# Substitutions in a minibinder against a DjlA-domain protein

The target was the co-chaperone DjlA N-terminal domain-containing protein from Bacteroidota.

Target sequence: MGLFNFGGAKPEIKDEKEAFLAIIYSAIAADGVVEPEEMNALVVTLANRRVFRGLDINDTFKRINKIHKESGSVLGIIEAAAPKVTDGYKETVFATAVDFLLSDGNVAGAEEKMLYDLKAALNISDSVAKNIVDVIVIKNK

Starting minibinder: DEELKNIIGLYSMFLFLIFRRVKEEGKPQKVTINVRGVDFSMIAYPDDDTDEAIEKFIKRVEKEFQ

This is the structural model for those sequences.
């Protein structure tokens, strides 16, 4: 093993754009695939987000999948992604994951753990996280 | 057409996760996506090669908007 990795690319999260996609992937993977109509609505919502400008989503998601496979858990993805999320964007990322997972009302087990791990990894305080959850519960009524 | 590229990329990601579940459960699943008002359908089978099946399906979608 040399000083440089000249072989195939290591899977990594390169920047905030990729980190955002990785967190979305983690939320979906923790919840399992929802109904096609929910998937279609999510794609419409996300496709024009500024964060995706200039991002090769297909290439990025393939690298996220390699991280998931190698780590064996969504926690591995969260740990790779969170350091790339800026302080100015971390609440947006957390709220997006919360909105997705609370839309069906039943958050338990792996989904609840995913949100806890994400909150910790993003250094979001308990009070801010609670405010975000409360607003999303209100919005989703 | 960057919007279409993003739409296709997001659906490729979702289809991959659907295939993962189909293979874990051993039960085929019909998937319908809507791209710019046009519906496209496939059945994800447990025996499919995931990457090949998604690539073939996405090429159908791309051809519609050439």
């Amino acid at each position: 093993m040399g000083l440089f990795n000249f072989g195939g690319a290591k899977p990594e999260i390169k920047d905030e754009k990729e980190a955002f996609l990785a967190i979305i992937y983690s939320a979906i993977a923790a919840d399992g695939v929802v109904e096609p109509e929910e998937m279609n609505a999510l794609v419409v919502t996300l496709a024009n987000r500024r964060v995706f400008r200039g991002l090769d989503i297909n290439d990025t998601f393939k690298r996220i999948n390699k991280i998931h496979k190698e780590s064996g858990s969504v926690l591995g993805i969260i740990e790779a992604a969170a350091p790339k999320v800026t302080d100015g964007y971390k609440e947006t990322v957390f709220a997006t994951a919360v909105d997705f997972l609370l839309s069906d009302g039943n958050v338990a087990g792996a989904e609840e753990k995913m949100l806890y791990d994400l909150k910790a990894a993003l250094n979001i305080s308990d009070s801010v996280a609670k405010n975000i959850v409360d607003v999303i519960v209100i919005k989703n009524k | 057409d960057e919007e279409l590229k993003n739409i296709i990329g997001l659906y490729s990601m979702f289809l991959f996760l659907i295939f993962r579940r189909v293979k874990e459960e051993g039960k085929p699943q019909k998937v319908t996506i809507n791209v710019r008002g046009v519906d496209f359908s496939m059945i994800a089978y447990p025996d499919d090669d995931t990457d090949e099946a998604i690539e073939k399906f996405i090429k159908r979608v791309e051809k519609e908007f050439q």

All structures were modelled, and every statement about binding is a prediction drawn from those models rather than a measurement.

## Glutamate 3 to serine

The first candidate changed glutamate 3 to serine in the binder's first helix, and predicted affinity was essentially unchanged. Glu3 had hydrogen-bonded to and rested against target Asn48, whereas Ser3 made no lasting contact. That interaction appeared dispensable, although new contacts from binder Arg21 and Val31 may have compensated. Glu3 was retained.

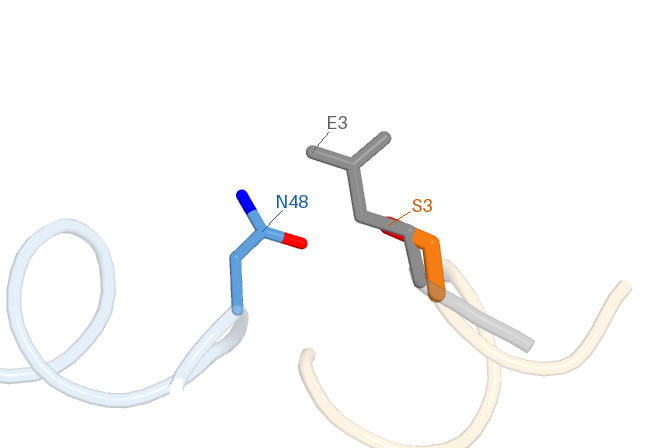
Glutamate 3 to serine beside target Asn48, with the old side chain in gray, the new one in orange and target residues in blue. Only one of the repeated predictions is pictured each time, with dashes for its possible hydrogen bonds; a bond that most other predictions lack is treated as absent in the text.

## Isoleucine 33 to leucine

Changing isoleucine 33 to leucine, in the binder's first strand, was predicted to improve binding. Ile33 had only grazed target Met39 and Asn40, and Leu33 grazed Asn40 alone, so the contacts did not explain the gain. This candidate became the best design so far.

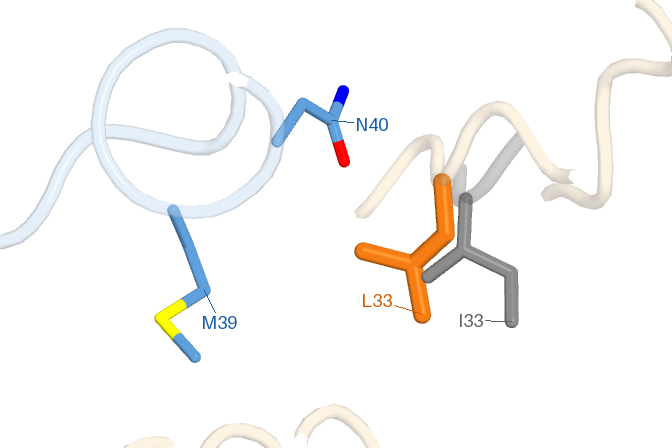
Isoleucine 33 to leucine, with target Met39 and Asn40.

## Serine 12 to arginine

With serine 12 changed to arginine in the first helix, the candidate scored level with the best design so far. Ser12 had lain at the fringe of target Asn58 and Phe61. The longer, charged arginine merely brushed Asn58 and was not kept.

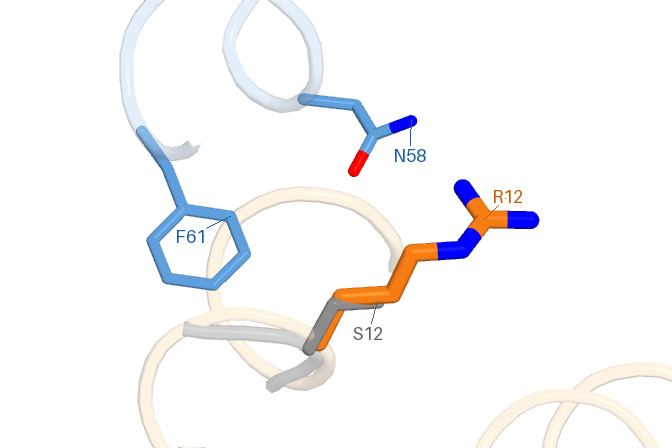
Serine 12 to arginine, with target Asn58 and Phe61.

## Leucine 17 to isoleucine

Predicted affinity fell when leucine 17 was changed to isoleucine. Both side chains reached from the first helix to target Tyr25, Ile28 and Ala29. Isoleucine branches closer to the backbone and may have fitted this largely hydrophobic patch less well. Leu17 stayed.

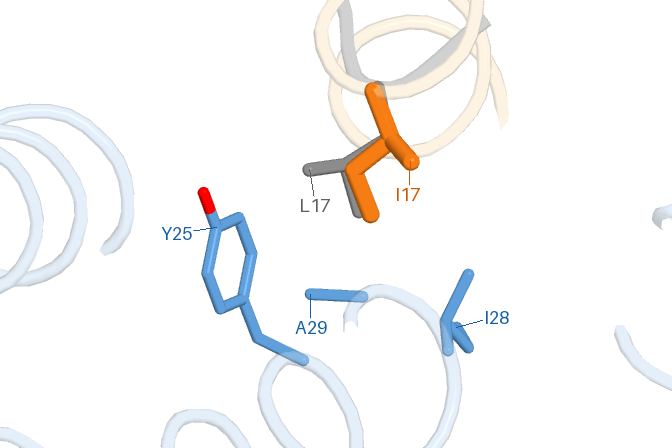
Leucine 17 to isoleucine, with target Tyr25, Ile28 and Ala29.

## Glutamate 3 to tyrosine

The substitution of glutamate 3 to tyrosine was computed to be unfavorable. The ring lay against target Ala47 in place of the glutamate's contact with Asn48, and binder Asn6 lost its hydrogen bond to the Ala47 backbone. Because serine had given up Asn48 without penalty, disturbance by the bulky ring was the likelier cause. Tyrosine was discarded.

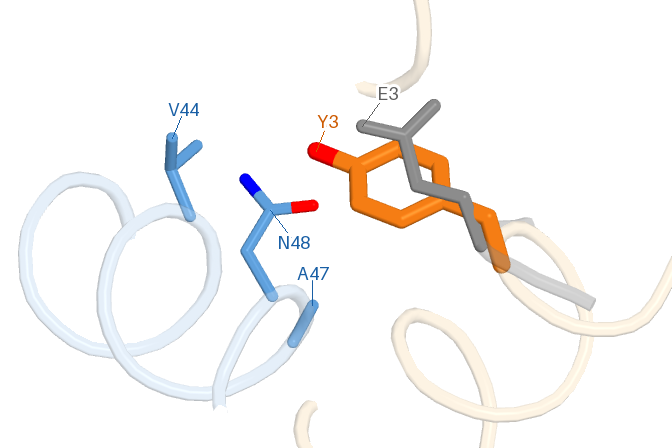
Glutamate 3 to tyrosine, with target Val44, Ala47 and Asn48.

## Phenylalanine 14 to valine

Changing phenylalanine 14 to valine, midway along the first helix, had little effect on predicted binding. Phe14 had contacted target Val34 and Met39, while the smaller valine reached only Met39. An aromatic ring thus seemed inessential here, but the substitution offered no advantage and was not adopted.

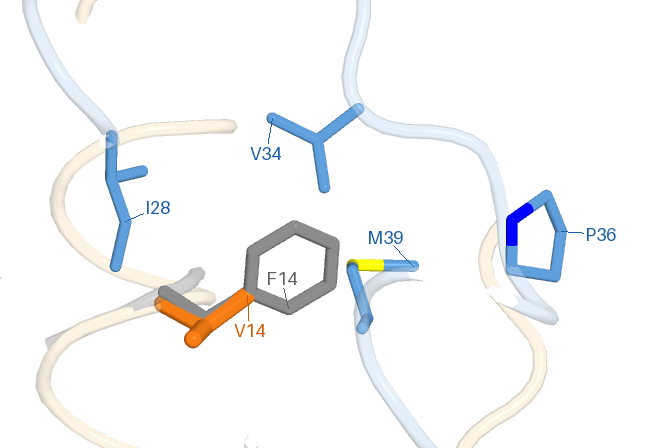
Phenylalanine 14 to valine, with target Ile28, Val34, Pro36 and Met39.

## Leucine 10 to isoleucine

The candidate that changed leucine 10 to isoleucine was predicted to bind far more weakly. Leu10 had nestled among target Val43, Leu46 and Ile57. Ile10 exchanged Ile57 for Leu42, the binder shifted on the target, and binder Glu3 and Asn6 lost their hydrogen bonds to Asn48 and Ala47. Leucine's shape probably set the placement of the helix, and it was retained.

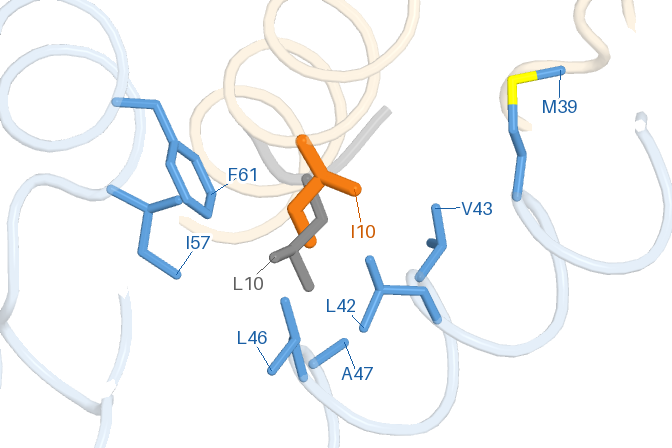
Leucine 10 to isoleucine, with target residues including Leu42, Val43, Leu46 and Ile57.

## Glycine 9 to leucine

Changing glycine 9 to leucine lowered predicted affinity sharply. Gly9 had sat just within reach of target Ile57 and Asn58. Leucine contacted target Leu21 and Ile57, but binder Asn6 and Leu10 both lost Ile57. The added side chain apparently took up space needed for the helix to approach closely, and Gly9 remained.

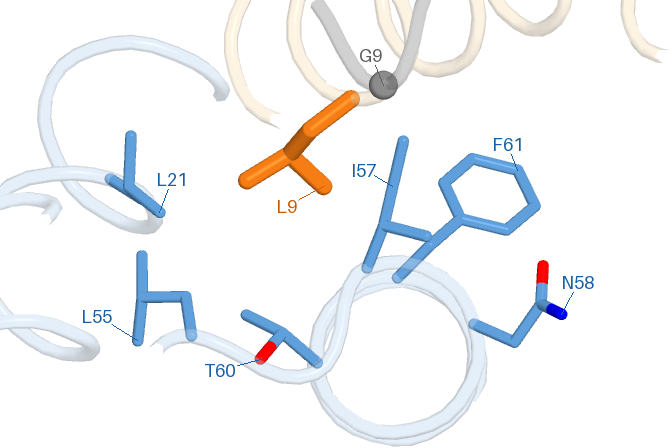
Glycine 9 to leucine, with target residues including Leu21, Ile57 and Asn58.

## Methionine 13 to leucine

The substitution of methionine 13 to leucine scored far below the best design so far. Either residue contacted target Leu21, Tyr25 and Phe61, so the partners alone did not account for the drop. Methionine's slender, flexible chain may have fitted among them better than a branched one. Leucine was rejected.

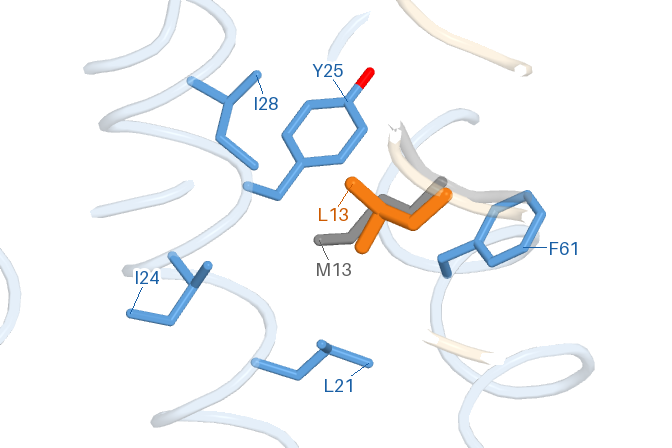
Methionine 13 to leucine, with target residues including Leu21, Tyr25 and Phe61.

## Methionine 13 to phenylalanine

Changing methionine 13 to phenylalanine was predicted to impair binding severely. The ring kept target Tyr25 and Phe61 but traded Leu21 for Ile28. Binder Phe16 lost target Phe61, Leu17 lost Tyr25, and Arg21 lost its hydrogen bond to the Gly32 backbone. Together with the leucine result, this suggested a pocket suited to an unbranched, adaptable side chain. Met13 was kept.

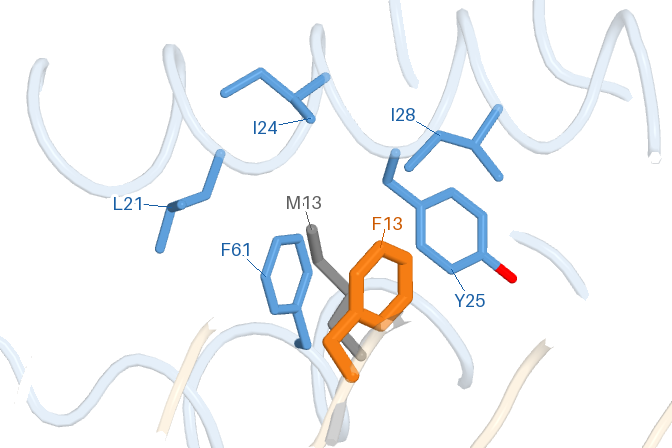
Methionine 13 to phenylalanine, with target residues including Leu21, Tyr25, Ile28 and Phe61.

## Leucine 17 to phenylalanine

Predicted affinity rose when leucine 17 was changed to phenylalanine. The ring met the same target residues, Tyr25, Ile28 and Ala29, and plausibly covered them more fully than leucine or isoleucine. Binder Val31 also gained target Pro36, while Arg20 and Arg21 lost hydrogen bonds to target His68 and Gly32. Phe17 joined Leu33 in the best design so far.

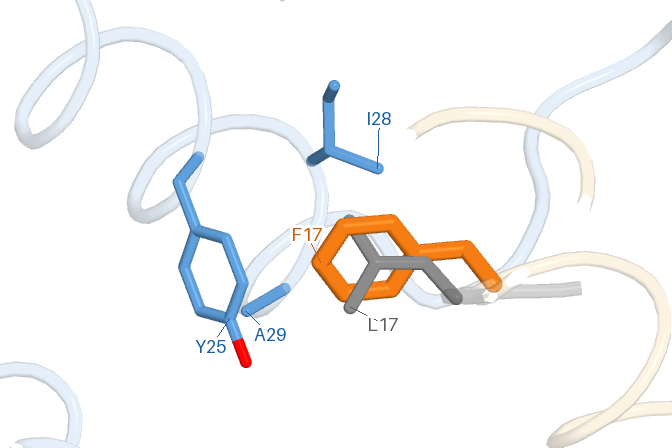
Leucine 17 to phenylalanine, with target Tyr25, Ile28 and Ala29.

## Asparagine 6 to tyrosine

Changing asparagine 6 to tyrosine, early in the first helix, was computed to be strongly unfavorable. Asn6 had hydrogen-bonded to the backbone of target Ala47 and contacted Ala47 and Ile57. Tyr6 bonded to the Leu46 backbone instead and added packing with Leu46 and Phe52, but binder Glu2 and Glu3 lost their bonds to target Gly54 and Asn48. The ring may have been too large for this end of the helix to settle. It was not kept.

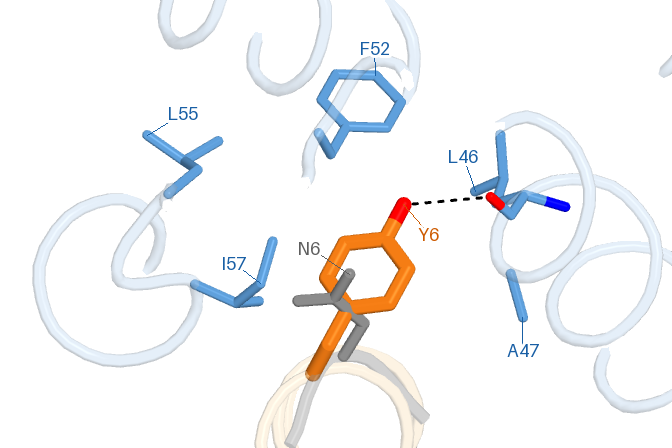
Asparagine 6 to tyrosine, with target residues including Leu46, Ala47, Phe52 and Ile57.

## Arginine 21 to asparagine

The candidate that changed arginine 21 to asparagine was predicted to bind about as tightly as the best design so far. From late in the first helix, Arg21 had hydrogen-bonded to the backbone of Val34 in a target loop. The shorter asparagine only skimmed Gly32, suggesting that the bond contributed little. Arg21 stayed.

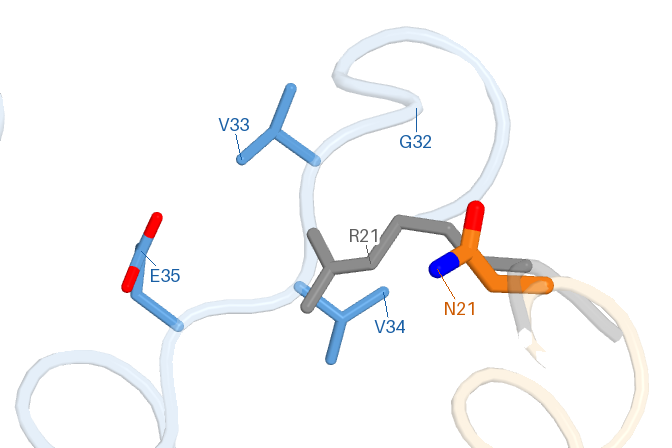
Arginine 21 to asparagine, with target Gly32, Val33, Val34 and Glu35.

## Asparagine 6 to aspartate

Changing asparagine 6 to aspartate was predicted to tighten binding. Asp6 gave up target Ala47 and Ile57 and formed a salt bridge with Arg53 in a target loop. Binder Glu2 also came against Arg53, and Leu10 gained target Phe52. Glu2 and Glu3 lost the same hydrogen bonds as with tyrosine, so those losses alone could not explain the tyrosine result. A compact side chain with a complementary charge probably made the difference. Asp6 was carried forward.

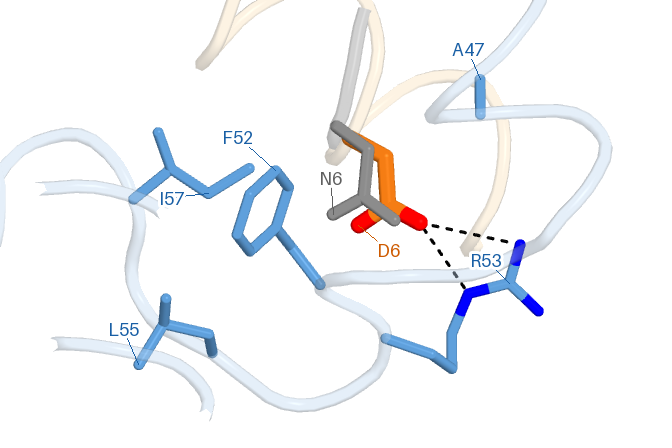
Asparagine 6 to aspartate, with target residues including Ala47, Phe52, Arg53 and Ile57.

## Isoleucine 18 to tyrosine

The substitution of isoleucine 18 to tyrosine was computed to be neutral. Ile18, in the first helix, had contacted target Val34 and Met39, whereas tyrosine leaned on Pro36. Binder Phe14 moved from target Ile28, Leu42 and Val43 to Val34 and Pro36. One hydrophobic arrangement seemingly replaced a comparable one, and Ile18 was retained.

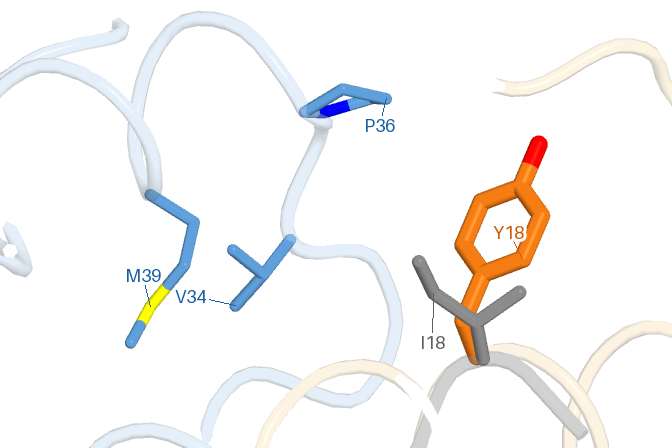
Isoleucine 18 to tyrosine, with target Val34, Pro36 and Met39.

## Arginine 21 to methionine

Predicted affinity held steady when arginine 21 was changed to methionine. Nonpolar contact with target Val33 and Val34 replaced the hydrogen bond to the Val34 backbone. As with asparagine, the result pointed to a tolerant position, and the best design so far kept Arg21.

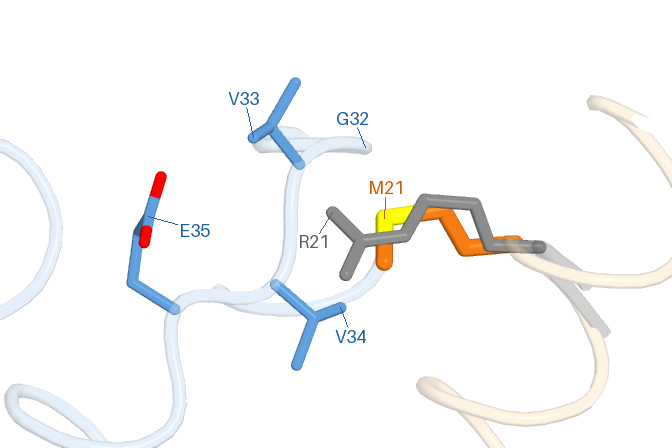
Arginine 21 to methionine, with target Gly32, Val33, Val34 and Glu35.

## Glutamine 29 to methionine

Changing glutamine 29 to methionine, in the first strand, left predicted binding about the same. Gln29 had been marginally in touch with target Val34 and Pro36, and methionine found no stable partner. Binder Phe14 again left target Ile28, Leu42 and Val43 for Pro36 without evident cost. The substitution was not adopted.

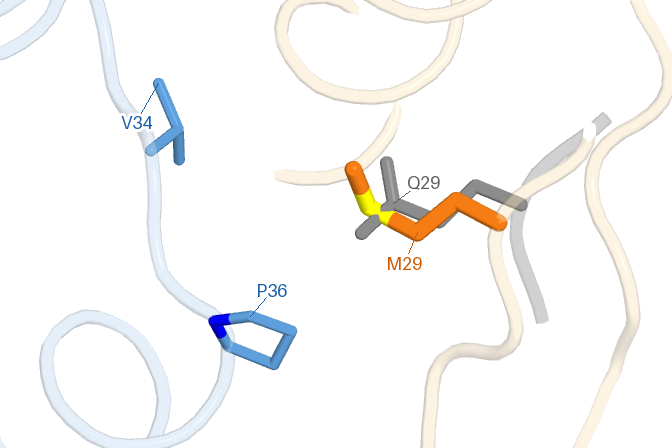
Glutamine 29 to methionine, with target Val34 and Pro36.

## The best design and the target's preferences

The best design overall combined isoleucine 33 to leucine, leucine 17 to phenylalanine and asparagine 6 to aspartate. It was predicted to bind far more tightly than the starting design, with a confidently modelled interface.

Final minibinder: DEELKDIIGLYSMFLFFIFRRVKEEGKPQKVTLNVRGVDFSMIAYPDDDTDEAIEKFIKRVEKEFQ

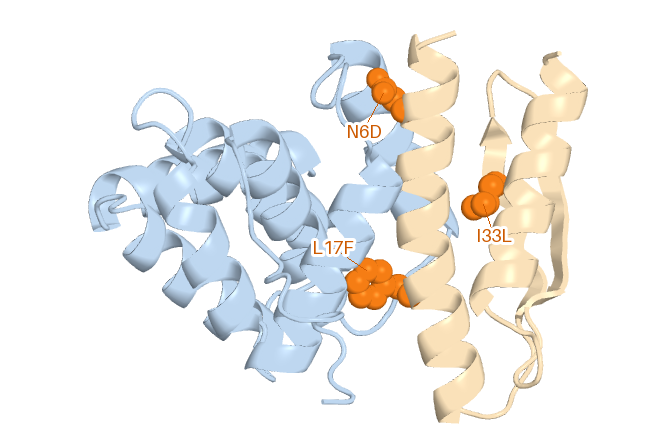
The final complex, with the target in pale blue, the binder in pale orange and the side chains that differ from the start as orange spheres.

The predictions favored a binder helix that laid closely fitted hydrophobic side chains against the target's helices. Its core was Leu10 against target Val43, Leu46, Phe52 and Ile57, the flexible Met13 against Leu21, Tyr25 and Phe61, and the aromatic Phe17 against Tyr25, Ile28 and Ala29. Glycine was preferred to leucine at binder position 9, and a small acidic residue suited position 6, opposite target Arg53. Binder Ile7, Tyr11 and Phe16 extended the interface, although they were not varied.

Binder positions 12, 14, 18, 21 and 29 tolerated the alternatives tried, and leucine was favored at 33 for reasons the contacts left open. The predictions argued against tyrosine at binder positions 3 and 6, added bulk at 9, isoleucine at 10 and 17, and branched or aromatic replacements for Met13.